Design review of a nanobody against an Amycolatopsis STAS domain protein

The binder covers a surface formed by two helices and nearby loops of a STAS domain-containing protein from Amycolatopsis. Small nonpolar side chains lie among glutamates there, with a cluster of arginines to one side.

Target sequence: MTEDQWLPLSGSVVETIIQLHVRKEPGATVVSVEGEVDLLTAPRLAAVLTEQADGPAGLLVADLSTVDFFGAAGLEALAQAQRRAVRAGVSFRLVAGPQVRRLLSLLQSEQPLHVYESLAEAIG

Starting nanobody: QVQLQESGGGLVQAGGSLRLSCAASGSDISRYWTTWYRQAPGKQREWVATMFTTGVAAYASSVEGRFTLSRDNAKNTVYLQMNSLKPEDTAVYYCNLETWDVDYWGQGTQVTVSS

Here is the predicted structure of the unmutated complex.
């Protein structure tokens, strides 16, 4: 860590709490997320999704099915990714487990996110 | 009507620093995601960094560790501190405020990093 930084953690510590795997499929980019998405880790999720939203594949899938915890900061990361994907002409789809689905149901009046039960369904 | 004014751009030598400002009027800046984009001549617009309503910031991999966002709610302004600048950072930098349904853009401020 740097001596002049007030920030609590480096990027390598964040990687022990959240793991992000980017995978290129025919016609899709899949970002698989494991671990916890909270105020500390959500910036990493947002950065990865947003950078992939400009990709050439035409479809970006965030696979959240194995996330252990997902807080409100994660929702803004997903929303930003969706807005960026729409601007780039890229479809954005989610695979979500029970925790994420419950959280999304609390926000369903603001912006629809396209949620699927499995990666096979999200890809198509 | 929300209006944005970017400032702080200019010419700087490689390794130098600049601080860009995005001052909003007509609405409270903390209610929006504040995003910086940049566009170099002949290239597509590139995402740089976003400050979310929570105050959490996310950065593109090309600038992480060198650029820092901050927000001053009293001045209704978001800042982008750019350190360790490289010639590749040369671009027009645009401030964008958005929510799920709405977005506003500034006019841009030129940043030029000489080698």

Numbering runs sequentially along each chain rather than by an antibody scheme. Every structure and effect reported here rests on computational prediction, not measurement. Each step modifies the working design, the best so far, which is initially the starting nanobody.

Step 1. The predicted binding outlook for T35I, E98Y and T99K is strongly negative. In the binder's CDR3, Glu98 forms salt bridges with target Arg83 and Arg87, and the Thr99 backbone hydrogen-bonds to that Arg83. Binder Thr35 only grazes target Gln80. Removing an acid and adding lysine near arginines probably spoils the charge match, but the variant has no reliable pose to confirm this.

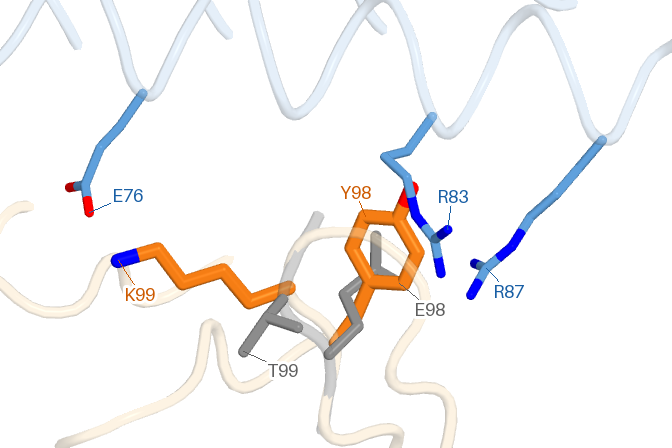
E98Y and T99K, with old side chains in gray, new ones in orange, and target Glu76, Arg83 and Arg87 in blue. The close-ups each come from a single predicted structure, whose polar contacts are dashed; the text counts only contacts that most of the models share.

Step 2. The T99N, W100S and D103E variant is predicted to associate far less readily than the working design. Binder Trp100 rests against target Ala79 and Leu113, while Asp103 pairs with target Arg87. Serine gives up nonpolar surface, and glutamate holds the charge farther out. Either could matter, as could the asparagine.

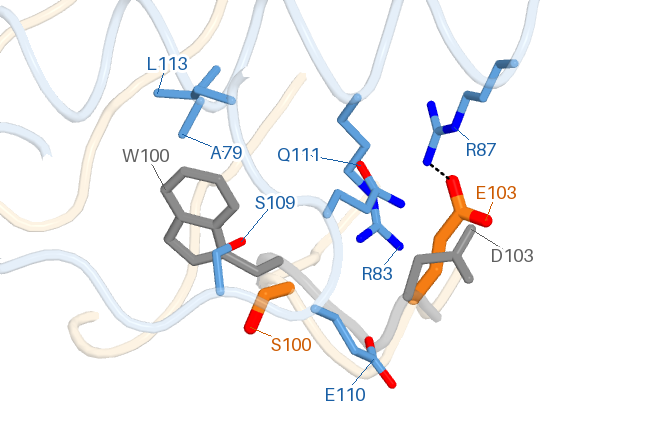
W100S and D103E with target Ala79, Arg83, Arg87 and Leu113.

Step 3. With T54S, A58L and Y59F included, the binder is expected to fall far short of the working design. In CDR2, Thr54 meets target Leu39, Ala58 sits against target Pro43, and Tyr59 brushes target Ala47. Leucine may be too bulky for the space beside the proline.

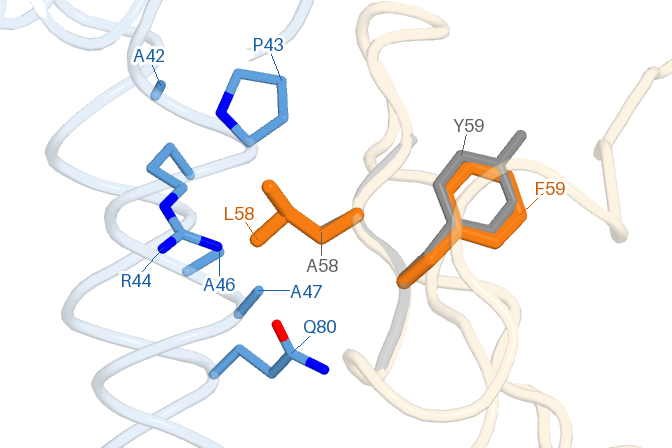
A58L and Y59F with target Pro43, Ala46 and Ala47.

Step 4. The computed effect of F52Y, A57L and E98Y on affinity is severely detrimental. Binder Phe52 lies across both target helices, touching Ala46, Glu76, Ala77 and Gln80, whereas binder Ala57 hardly reaches target Pro43. An added hydroxyl may suit the ring's surroundings poorly, and the binder again loses the charge of Glu98.

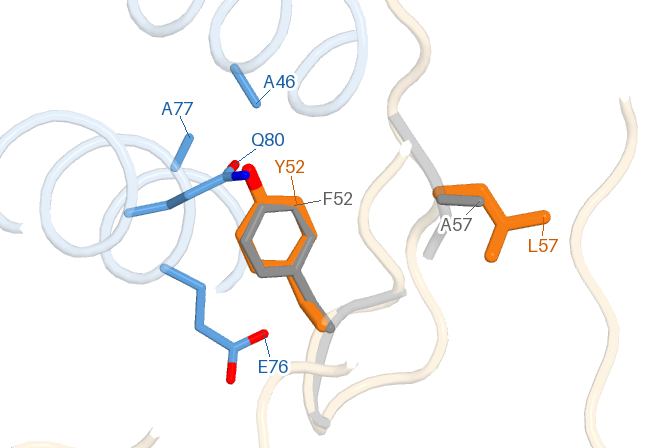
F52Y and A57L with target Ala46, Glu76, Ala77 and Gln80.

Step 5. With T54Q, V102I and D103K, the binder is predicted to grip the target much less well. Lysine replaces the acid paired with target Arg87, plausibly turning attraction into repulsion. The other substitutions enlarge side chains that touch target Leu39 and, faintly, Arg83.

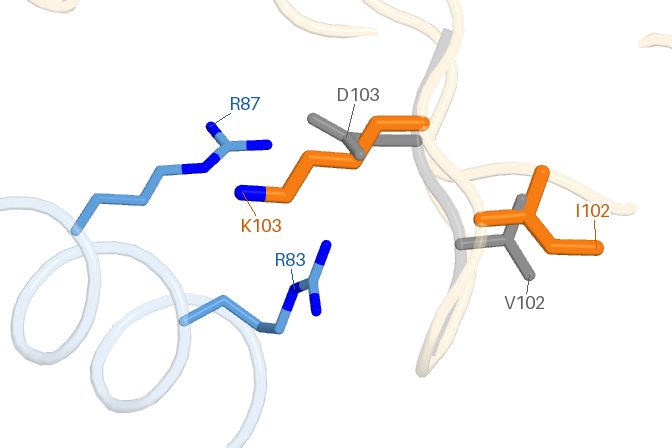
D103K and V102I with target Arg83 and Arg87.

Step 6. The modelled affinity of the T50A, V56I and Y59W variant comes out far behind the working design. Binder Thr50 hydrogen-bonds to target Gln80, which an alanine side chain cannot do. Enlarging binder Val56, already against target Pro43, and the peripheral Tyr59 may also crowd CDR2.

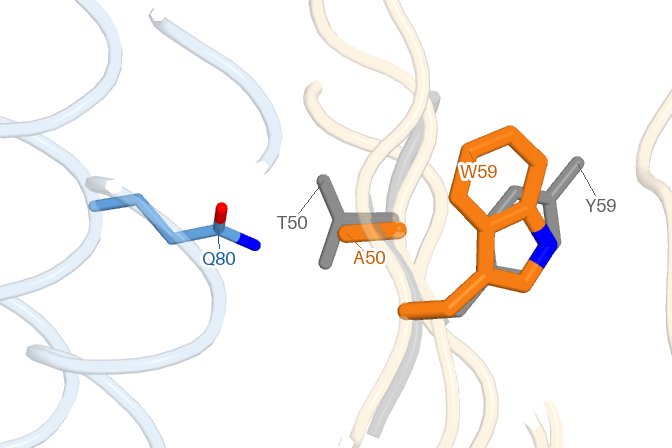
Y59W and T50A with target Gln80.

Step 7. For A58D, D101N and D103N, the predicted binding outlook is very poor. A58D puts a charge where a methyl group meets target Pro43, and D103N neutralizes the partner of target Arg87. Both seem costly. Binder Asp101 has only glancing contact with target Arg83, Glu110 and Gln111.

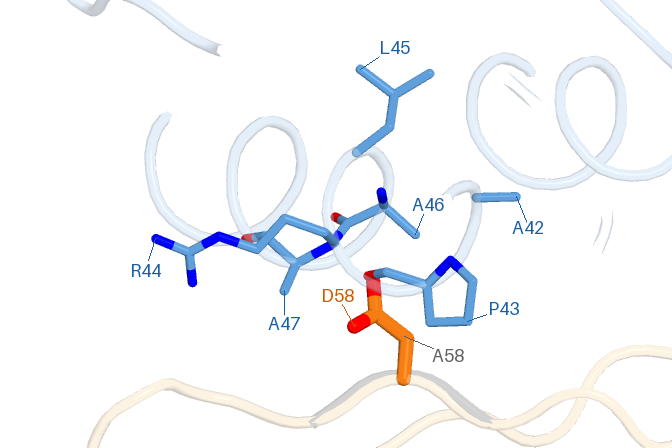
A58D with target Ala42, Pro43 and Ala46.

Step 8. Carrying W33H, Y59M and V102W, the binder is expected to associate much less readily. Trp33 in CDR1 hydrogen-bonds to target Glu76 and leans on target Ala79 and Arg83. The smaller histidine may not manage both jobs, although the substitutions at the two marginal positions could contribute.

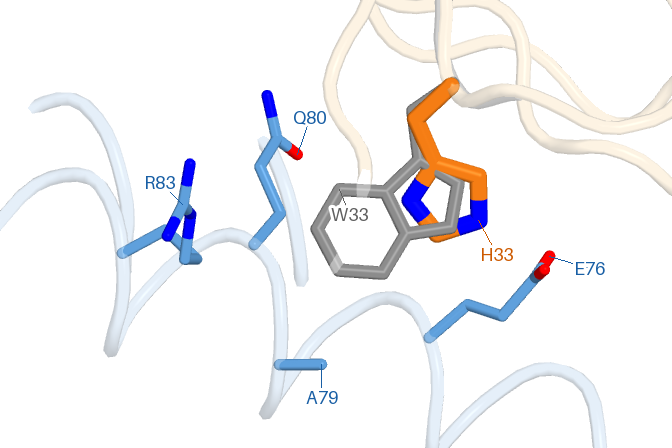
W33H with target Glu76, Ala79, Gln80 and Arg83.

Step 9. As long as T35I, E98K and D103S are included, the binder is predicted to underperform the working design by a wide margin. Both acids that pair with target Arg83 and Arg87 disappear, and one becomes positive. Charge is the likeliest explanation, with the isoleucine's role unresolved.

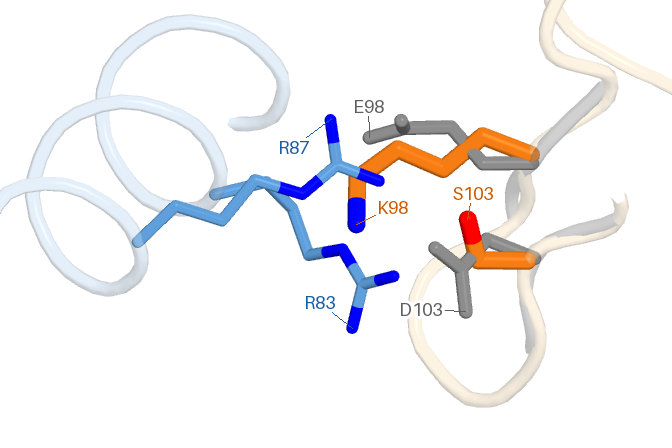
E98K and D103S with target Arg83 and Arg87.

Step 10. The expected effect of F52Y, T53V and D103Y on affinity is highly detrimental. Binder Thr53 hydrogen-bonds to target Glu76 through both backbone and side chain, and valine keeps its shape without the hydroxyl. The salt bridge to target Arg87 also goes and the binder's Phe52 ring changes, so no single cause stands out.

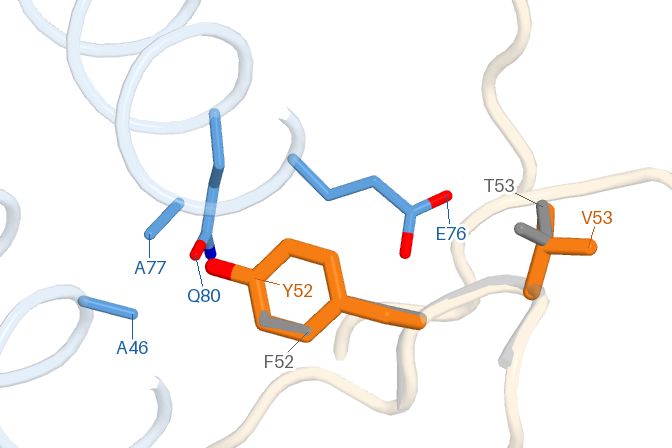
F52Y and T53V with target Ala46, Glu76, Ala77 and Gln80.

Step 11. With F52A, A58Y and Y59V, the modelled grip is far weaker. Alanine removes the ring spanning the target helices, while tyrosine adds bulk at target Pro43 and valine trims a fringe position. A gap in one place and crowding in another could explain the result.

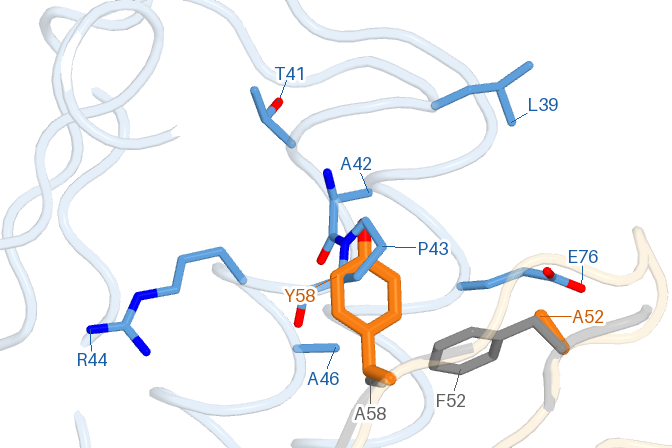
A58Y and F52A with target Pro43, Ala46 and Glu76.

Step 12. Set against the working design, the predicted affinity of the F52L, T53Y and D101G variant trails badly. Leucine stays nonpolar but lacks phenylalanine's flat face, and tyrosine probably cannot reproduce threonine's short reach to target Glu76. Glycine may also loosen CDR3. The starting nanobody remains the working design.

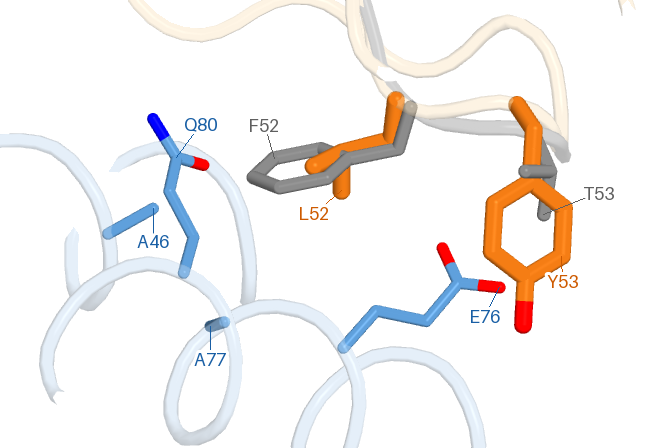
F52L and T53Y with target Ala46, Glu76, Ala77 and Gln80.

Step 13. The predicted binding outlook for T50S, T54V and D101E is strongly positive. Binder Ser50 keeps the hydrogen bond to target Gln80 with less packing, and Val54 only brushes target Leu39. The longer Glu101 reaches target Glu110 and hydrogen-bonds to its backbone, despite bringing like charges together. Elsewhere, binder Thr35 and Tyr37 gain hydrogen bonds to target Arg84, Trp33 settles against target Gln80, and Glu98 loses its bridge to target Arg83. The new bonds may outweigh the losses, but no substitution can be credited alone. All three enter the working design.

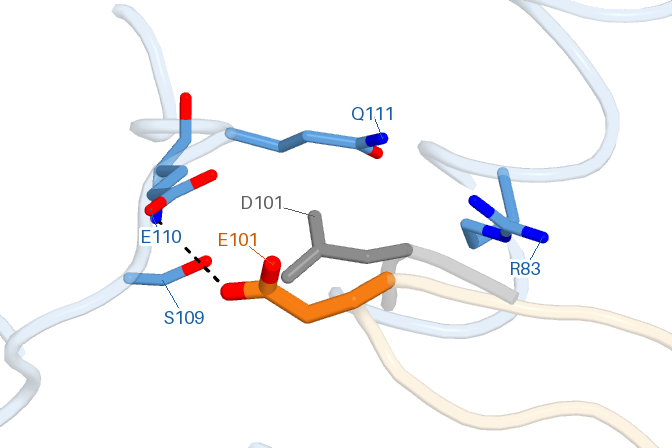
D101E with target Arg83, Ser109, Glu110 and Gln111.

Step 14. The S50T, N96G and W100Q variant is predicted to associate more readily than the working design. The restored Thr50 hydrogen-bonds to and rests on target Arg84 instead of bonding to Gln80. Binder position 96 makes no steady contact before or after. Gln100 keeps tryptophan's contact with target Ala79 but loses target Leu107, Ser109 and Leu113. Backbone hydrogen bonds from binder positions 99, 100 and 102 to target Arg83 also go, as does the Tyr37 bond to target Arg84. These contacts do not readily explain the gain. All three substitutions are carried forward.

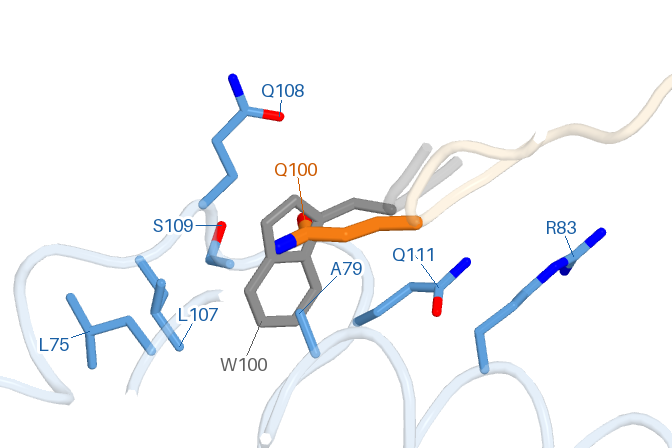
W100Q with target Ala79, Arg83, Leu107 and Ser109.

Step 15. With F52W, E101D and D103S included, the binder is expected to lag far behind the working design. Binder Phe52 by now also touches target Ala42 and Pro43, and tryptophan may overfill that site. Serine removes the Asp103 salt bridge, now to target Arg83, while aspartate shortens the side chain near target Glu110.

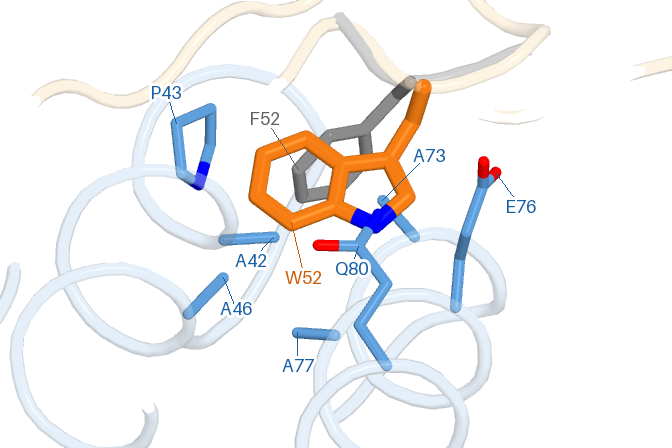
F52W with target Ala42, Pro43, Ala46, Glu76, Ala77 and Gln80.

Step 16. The computed effect of T50I, F52L and V56A on affinity is sharply detrimental. Isoleucine lacks the hydroxyl that bonds to target Arg84, leucine removes the aromatic ring, and alanine offers less surface to target Leu39 and Pro43. As with the other rejected variants, no dependable pose emerges, so these reasons are inferences.

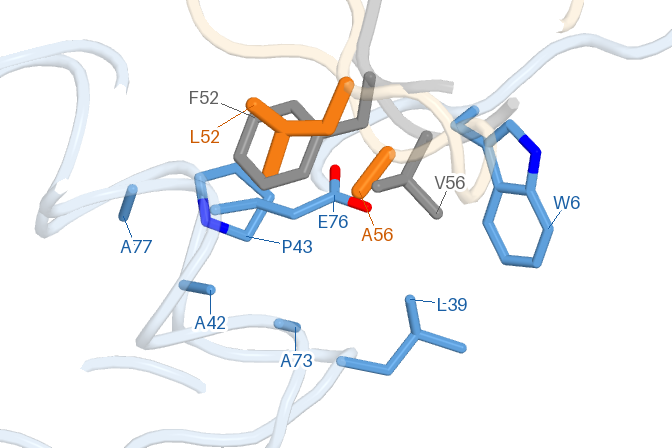
F52L and V56A with target Leu39, Pro43, Glu76 and Ala77.

The best design overall comes from step 14 and is predicted to bind far better than the start, from which it differs by T54V, N96G, W100Q and D101E.

Final sequence: QVQLQESGGGLVQAGGSLRLSCAASGSDISRYWTTWYRQAPGKQREWVATMFTVGVAAYASSVEGRFTLSRDNAKNTVYLQMNSLKPEDTAVYYCGLETQEVDYWGQGTQVTVSS

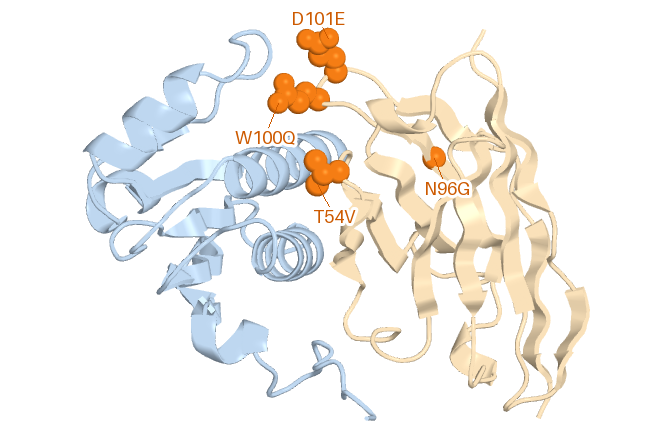
The final complex, with the target pale blue, the binder pale orange and side chains that differ from the start as orange spheres.

The predictions favor a binder with Phe52 across the target helices and compact, nonpolar Val56 and Ala58 against target Pro43. Binder Trp33 and Thr53 hydrogen-bond to target Glu76, and small hydroxyl side chains at binder positions 35 and 50 engage target Arg84 or Gln80. Acidic Glu98 and Asp103 in CDR3 complement target Arg83, Arg84 and Arg87. Framework Trp47 and Ser61, never varied, cover the area around target Glu51. Binder position 54 accepts valine, and position 100 does not require tryptophan.

The predictions disfavor removing or reversing those two acids, replacing Phe52, dropping the bonding hydroxyls, and adding bulk or charge at binder position 58. Because every step combines substitutions, each single-position preference remains an inference.